User: The target is N-ethylmaleimide sensitive fusion protein attachment protein alpha, isoform CRA_c, from Boreoeutheria, possibly just one domain.

Target sequence: MDTSGKQAEAMALLAEAERKVKNSQSFFSGLFGGSSKIEEACEIYARAANMFKMAKNWSAAGNAFCQAAQLHLQLQSKHDAATCFVDAGNAFKKADPQEAINCLMRAIEIYTDMGRFTIAAKHHISIAEIYETELVDVEKAIAHYEQSADYYKGEESNSANLSG

Starting minibinder: DERRRQARRLRRAYRAAQDELPRFEEAAEEAEENDDDGDDDDDAEDDAELIEEEIRVLRRLIRILRARLALERRARRQ

Backbone model:
Amino acid sequence: MDTSGKQAEAMALLAEAERKVKNSQSFFSGLFGGSSKIEEACEIYARAANMFKMAKNWSAAGNAFCQAAQLHLQLQSKHDAATCFVDAGNAFKKADPQEAINCLMRAIEIYTDMGRFTIAAKHHISIAEIYETELVDVEKAIAHYEQSADYYKGEESNSANLSG
Amino acid sequence: DERRRQARRLRRAYRAAQDELPRFEEAAEEAEENDDDGDDDDDAEDDAELIEEEIRVLRRLIRILRARLALERRARRQ
Repeated sequence: MDTSGKQAEAMALLAEAERKVKNSQSFFSGLFGGSSKIEEACEIYARAANMFKMAKNWSAAGNAFCQAAQLHLQLQSKHDAATCFVDAGNAFKKADPQEAINCLMRAIEIYTDMGRFTIAAKHHISIAEIYETELVDVEKAIAHYEQSADYYKGEESNSANLSG
Repeated sequence: DERRRQARRLRRAYRAAQDELPRFEEAAEEAEENDDDGDDDDDAEDDAELIEEEIRVLRRLIRILRARLALERRARRQ
């Protein structure tokens, strides 16, 4: 596959996204629709990240997703920020396992703040798998599996009560 | 010492997961029976998914704890 062409397109998109962020940070841009430029930059970062994935540049993909996530936080779009942090974590899994865990923890923090514990439980499993397989830290893997089981058990109990 | 405390914690966690897994497996069978009667019941589907996710996590937890305790047992023999 022609990964060098995908790499070049991704780099161009990354540069475009960076320019839009820089332009949105001008004083007058903030007064006249700077958030629209940030929204555009989020989409461009996500496109760049996906092209880096196609080029198998996993670290660049993860970094681009993290940039999109941070912009979504700036827009107060918590759900979108968490989604981008998950995408970043998934991209980093083999290239930089510790950064993958950092990203997934950022997503979990957002989801728990939103009361979305079943989604948080899912990502604790992902972290446990990374500790188990990539970092070979069995004790931390166990801790995250236990946290996931606790969240699912708590949500099952709450759902049964509400459902009656 | 620290090693003995950790081994006891791991064995407790292993037994707890082993005790909980059959309860959730039985609950999954009940949820499947109800789900067959109501295809569009979102509440029953949510409960069934939560139960299946717990089962999946408990199975992974049991597997990793078993492997970890086997290593502990092997290390004590050497």

Reply: Every structure and outcome here is a model's prediction, not an experimental finding.

User: The first trial makes L50Q, E54W and R60Y in the binder's second helix. L50 rests on target T118, E155 and E156; E54 on A149, Y152 and K153; and R60 on Y145, with a salt bridge to E129. What would you expect this to do to binding?

Reply: Probably weaken it greatly, so the start remains the parent sequence. The model cannot place the variant reliably. Lost charge pairing or crowding by the new rings could be responsible.

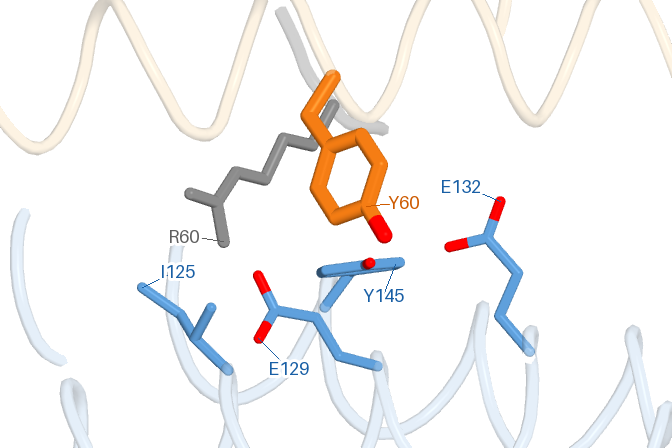
R60Y overlaid on the starting pose near E129 and Y145, with the old side chain gray, the new orange and target residues blue. Each close-up shows one of several predicted models, with close polar atoms joined by dashes; only those that persist from model to model count as bonds in the text.

User: Next come L10F, D47R and I51L. L10, in the first helix, grazes target E139 and I142, D47 hydrogen-bonds to S159, and I51 brushes E156. Will the target be bound less tightly?

Reply: No, more tightly by prediction, and this becomes the parent sequence. F10 settles against E139 and I142, L51 meets E156, and R47 forms a salt bridge with E156, though binder R9 loses its bridge to E139. Fuller packing and a positive charge beside an acidic patch probably help, but the credit is shared.

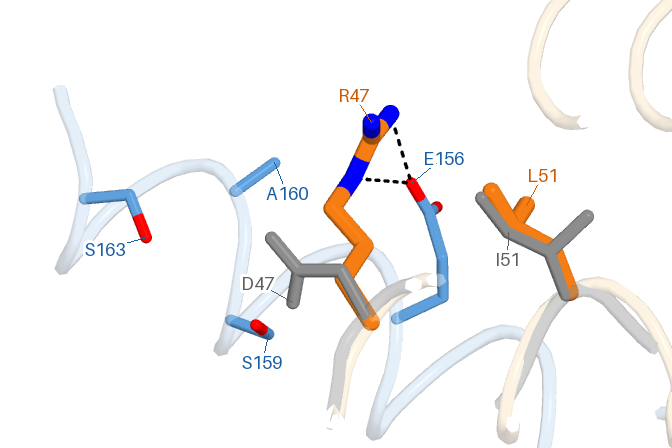
D47R and I51L near target E156, S159 and A160.

User: Do Q6R, R9N, F10Y and R47N improve binding? Q6 hydrogen-bonds to target E139, F10 covers E139 and I142, and R9 and R47 pair with E146 and E156, respectively.

Reply: No, predicted binding is far worse. R6 pairs with E139 and Y10 hydrogen-bonds to it, but N9 has no steady contact, N47 only skims S159, and binder L50 and L51 leave E156. The gains at E139 apparently cannot offset the losses elsewhere.

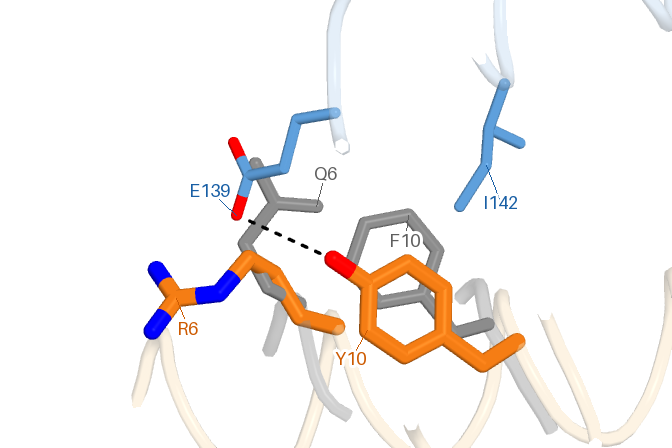
F10Y and Q6R beside target E139 and I142.

User: Consider D39P, E54I, I64L and L65Y. D39 is in a loop, with no steady target contact. E54 meets A149, Y152 and K153; I64 meets E132, V138, I142 and Y145; and L65 meets I142. Is this variant worse than the parent sequence?

Reply: No, it is predicted to bind better and becomes the parent sequence. I54 lies against Y152, K153 and E156, plausibly suiting that ring and those side-chain stems better than an acid does. Y65 keeps I142 and adds a hydrogen bond to E146. L64 gives up V138, P39 stays off the interface, and binder R60 now pairs with E132. No mutation's contribution is isolated.

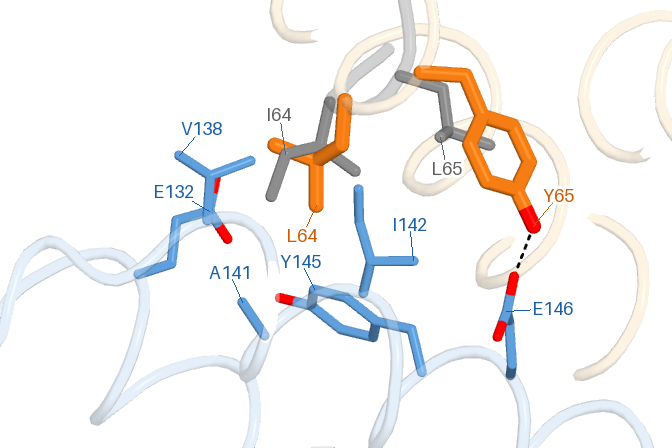
I64L and L65Y near target I142, Y145 and E146.

User: What would you expect from L50F, E53T, R60H and Y65F? L50 and E53 touch target Y152, L50 also reaching E155 and E156. R60 pairs with E132 over Y145, and Y65 bonds to E146 beside I142.

Reply: Probably much weaker binding. F50 loses E155, while T53 keeps Y152. H60 and F65 retain their packing but lose their polar links, and binder R47 loses its bridge to E156. Packing alone seems a poor substitute on this acidic surface.

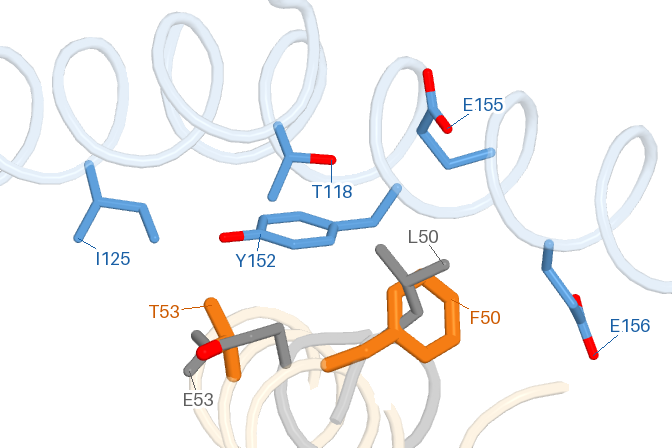
L50F and E53T near target Y152, E155 and E156.

User: R9 pairs with target E146 and E20 with K153, E53 touches Y152, and L64 lies against E132, I142 and Y145. Will binding be looser after R9E, E20A, E53R and L64I?

Reply: Yes, far looser in the prediction, with no dependable bound arrangement. R9E would put like charges together, and E20A removes K153's partner. Those seem likelier causes than restoring the isoleucine that earlier parent sequences carried.

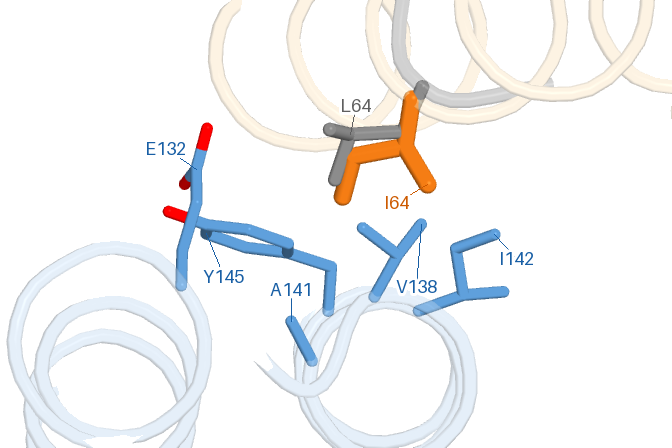
L64I overlaid on the parent sequence's pose near target E132, I142 and Y145.

User: Do L51V, E53Q, R56F and L61M help? L51 touches target E156, E53 touches Y152, R56 touches I125, and L61 spans I142, Y145 and E146.

Reply: No, predicted binding stays about the same, and the parent sequence is kept. V51, Q53 and F56 hold the same partners, M61 loses I142, and binder R60 switches from E132 to E129. These positions seem to tolerate substitutes that preserve most of the packing.

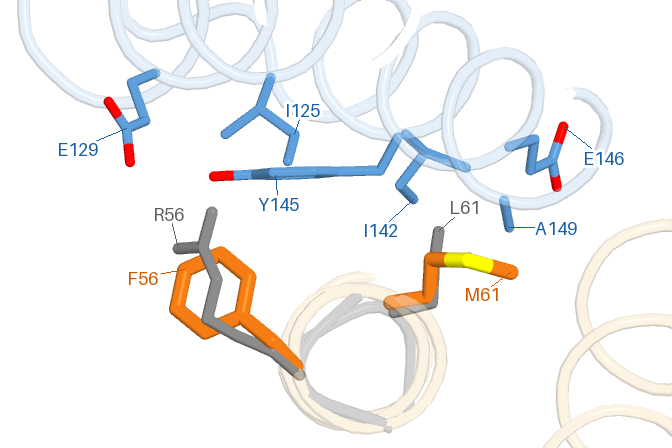
L61M and R56F near target I125, Y145 and E146.

User: Is a variant with I54L, L58F and R60F worse? I54 sits against target Y152, K153 and E156, L58 grazes K153, and R60 engages E132 and Y145.

Reply: Yes, it is predicted to be far worse, and its position on the target is uncertain. Phenylalanine cannot replace R60's salt bridge, which may matter, though the reshaping at 54 and 58 could too.

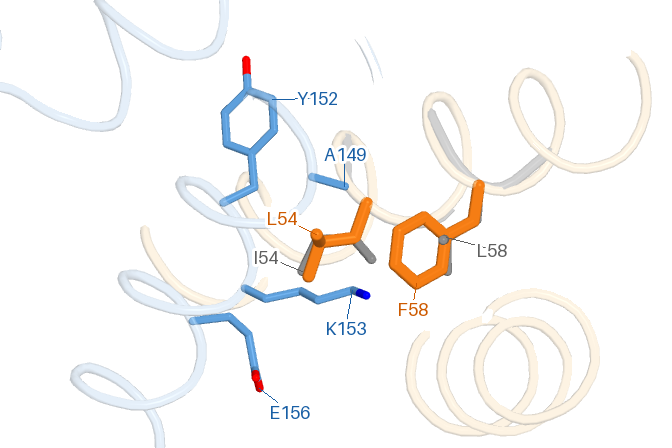
I54L and L58F overlaid on the parent sequence's pose near target Y152 and K153.

User: What should R47Q, L50I, E53L and Y65F do? R47 pairs with target E156 and touches A160, L50 meets Y152, E155 and E156, E53 meets Y152, and Y65 engages I142 and E146.

Reply: Probably weaken binding. L53 keeps Y152, but I50 loses E155, Q47 only skims the target, and F65 lacks the hydroxyl for E146. Losing polar links toward both ends of the helix is a plausible cause.

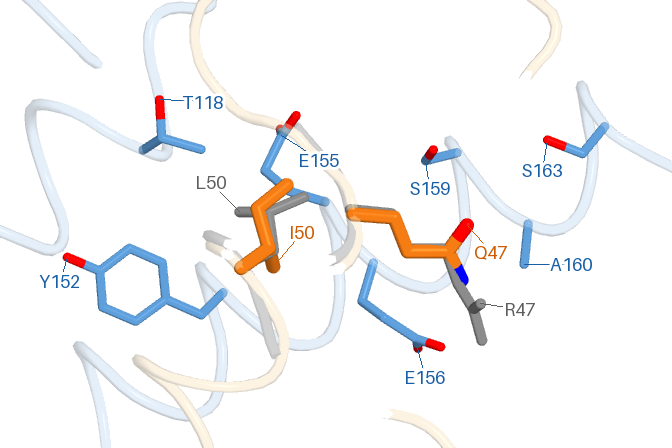
L50I and R47Q near target Y152, E156 and A160.

User: Will V57I, L64P, Y65L and R68K loosen binding? V57 rests on target I125, Y145 and A149; L64 on E132, I142 and Y145; Y65 on I142 and E146; and R68 pairs with E139.

Reply: Yes, greatly by prediction, and no trustworthy pose emerges. Proline lacks the backbone hydrogen a helix needs, so P64 may distort this contact-rich stretch.

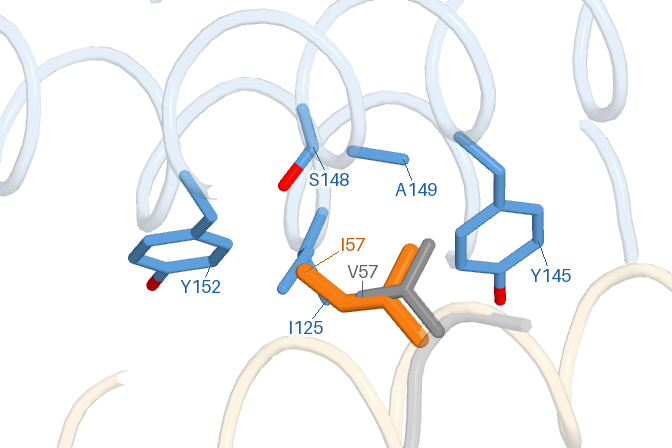
V57I overlaid on the parent sequence's pose near target I125, Y145 and A149.

User: Do L51Y, I54R, Y65F and R68P improve binding? L51 and I54 touch target E156, I54 also Y152 and K153. Y65 bonds to E146, and R68 pairs with E139.

Reply: No, modelled binding is far worse, and the placement is unreliable. R54 might clash with K153's charge, while P68 removes a salt bridge and could disrupt the helix.

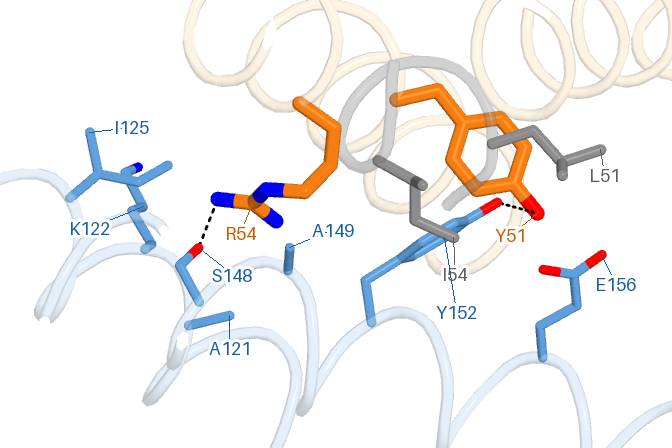
I54R and L51Y with target I125, Y152 and E156.

User: Is the variant with R9H, V57I, R60N and L61H worse? R9 and R60 pair with target E146 and E132, respectively. V57 meets I125, Y145 and A149, and L61 meets I142, Y145 and E146.

Reply: Yes, far worse in the prediction. I57 adds S148 and Y152, but H9 makes only a hydrogen bond to E146, N60 keeps just Y145, and H61 just I142. Binder Y65 also loses its bond to E146. Weaker charge pairing and a polar residue amid hydrophobic contacts probably outweigh the extra packing.

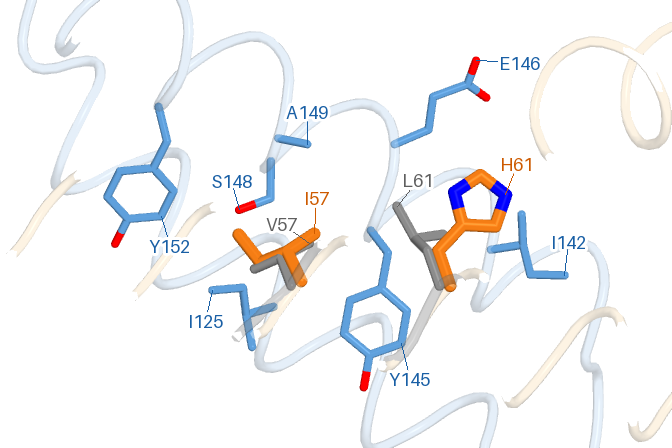
V57I and L61H near target I142, Y145 and A149.

User: What would you expect of F10M, E20I and L61N? F10 covers target E139 and I142, E20 pairs with K153, and L61 spans I142, Y145 and E146.

Reply: Probably a large loss of binding, with no settled pose to inspect. Small, polar asparagine may cover I142 and Y145 poorly compared with leucine or methionine, and I20 cannot pair with K153.

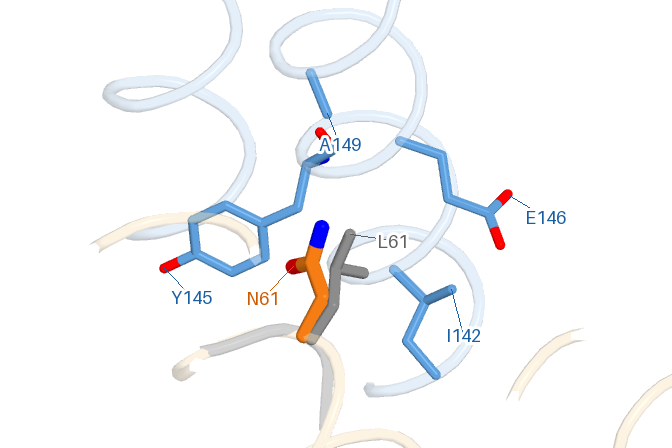
L61N overlaid on the parent sequence's pose near target I142, Y145 and E146.

User: Will I54T, R60Q and Y65K make binding less tight? I54 meets target Y152, K153 and E156, R60 engages E132 and Y145, and Y65 engages I142 and E146.

Reply: Yes, it is predicted to be less tight. T54 keeps only K153 and Q60 only Y145. K65 forms a salt bridge with E146 and binder R63 picks up E132, but these apparently do not compensate, perhaps because binder L50 also leaves Y152.

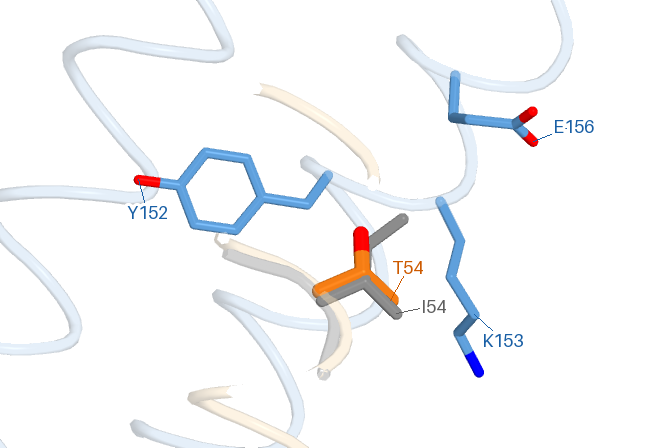
I54T beside target Y152, K153 and E156.

User: Do F24I, E53P and L58F help? F24 leans on target K153, E53 touches Y152, and L58 only brushes K153.

Reply: No, predicted binding is worse. F58 gains packing against A149 and K153, but I24 has no steady contact. P53 still touches Y152, though a mid-helix proline may impose strain that contacts do not reveal.

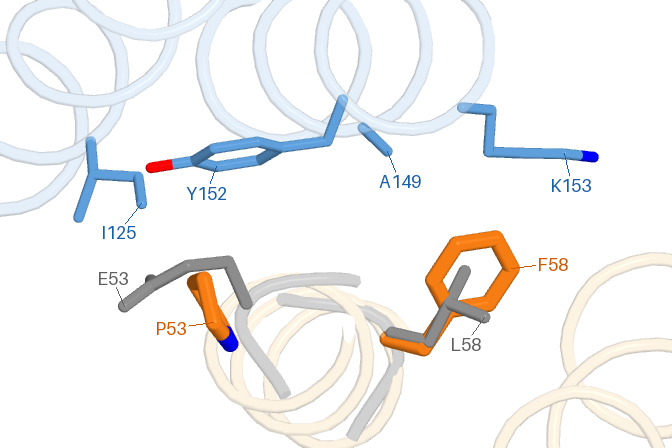
E53P and L58F near target A149, Y152 and K153.

User: Is a variant with D43S, I54Y, L58E and Y65T worse? D43 grazes target S159 and L58 grazes K153. I54 meets Y152, K153 and E156, and Y65 engages I142 and E146.

Reply: Yes, far worse by prediction. S43 and E58 remain marginal, Y54 trades E156 for A149, T65 loses the bond to E146, and binder R68 loses its bridge to E139. Those lost polar links may explain part of the drop.

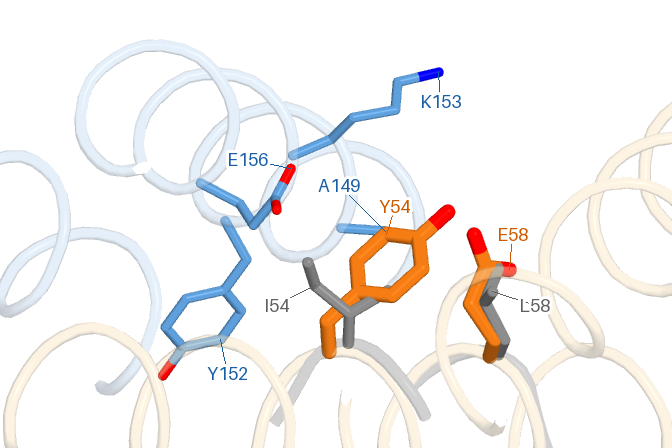
I54Y and L58E near target A149, Y152 and K153.

User: Which design comes out best, and what does this target want?

Reply: The fourth trial's design, carrying L10F, D39P, D47R, I51L, E54I, I64L and L65Y, is predicted to bind better than the start, with a confidently modelled interface.

Final sequence: DERRRQARRFRRAYRAAQDELPRFEEAAEEAEENDDDGPDDDDAEDRAELLEEIIRVLRRLIRLYRARLALERRARRQ

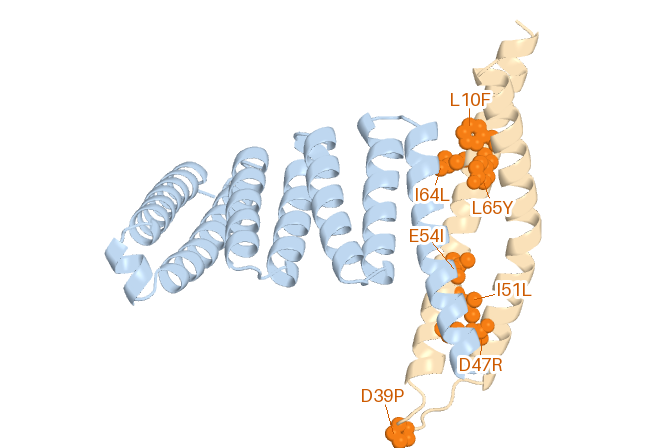
The final complex, target pale blue and binder pale orange, with side chains that differ from the start as orange spheres.

The predictions favor a hydrophobic stripe along the binder's second helix: L50, L51 and I54 around target Y152 and E156, V57 over I125, Y145 and A149, and L61 and L64 over I142 and Y145. From the first helix, F10 adds cover for I142 and F24 for K153.

Around this stripe, they favor complementary charges: binder R9, R47, R60 and R68 facing target E146, E156, E132 and E139, respectively, and binder E20 facing K153. Y65 suits its site by combining packing with a hydrogen bond to E146.

Positions 51, 53, 56 and 61 appear to allow some substitution. Because mutations come in groups, individual blame is uncertain, but the predictions argue against removing or reversing the paired charges, replacing R60 or Y65, putting polar or bulky residues at 54 or polar ones at 61, and placing proline in the binding helix.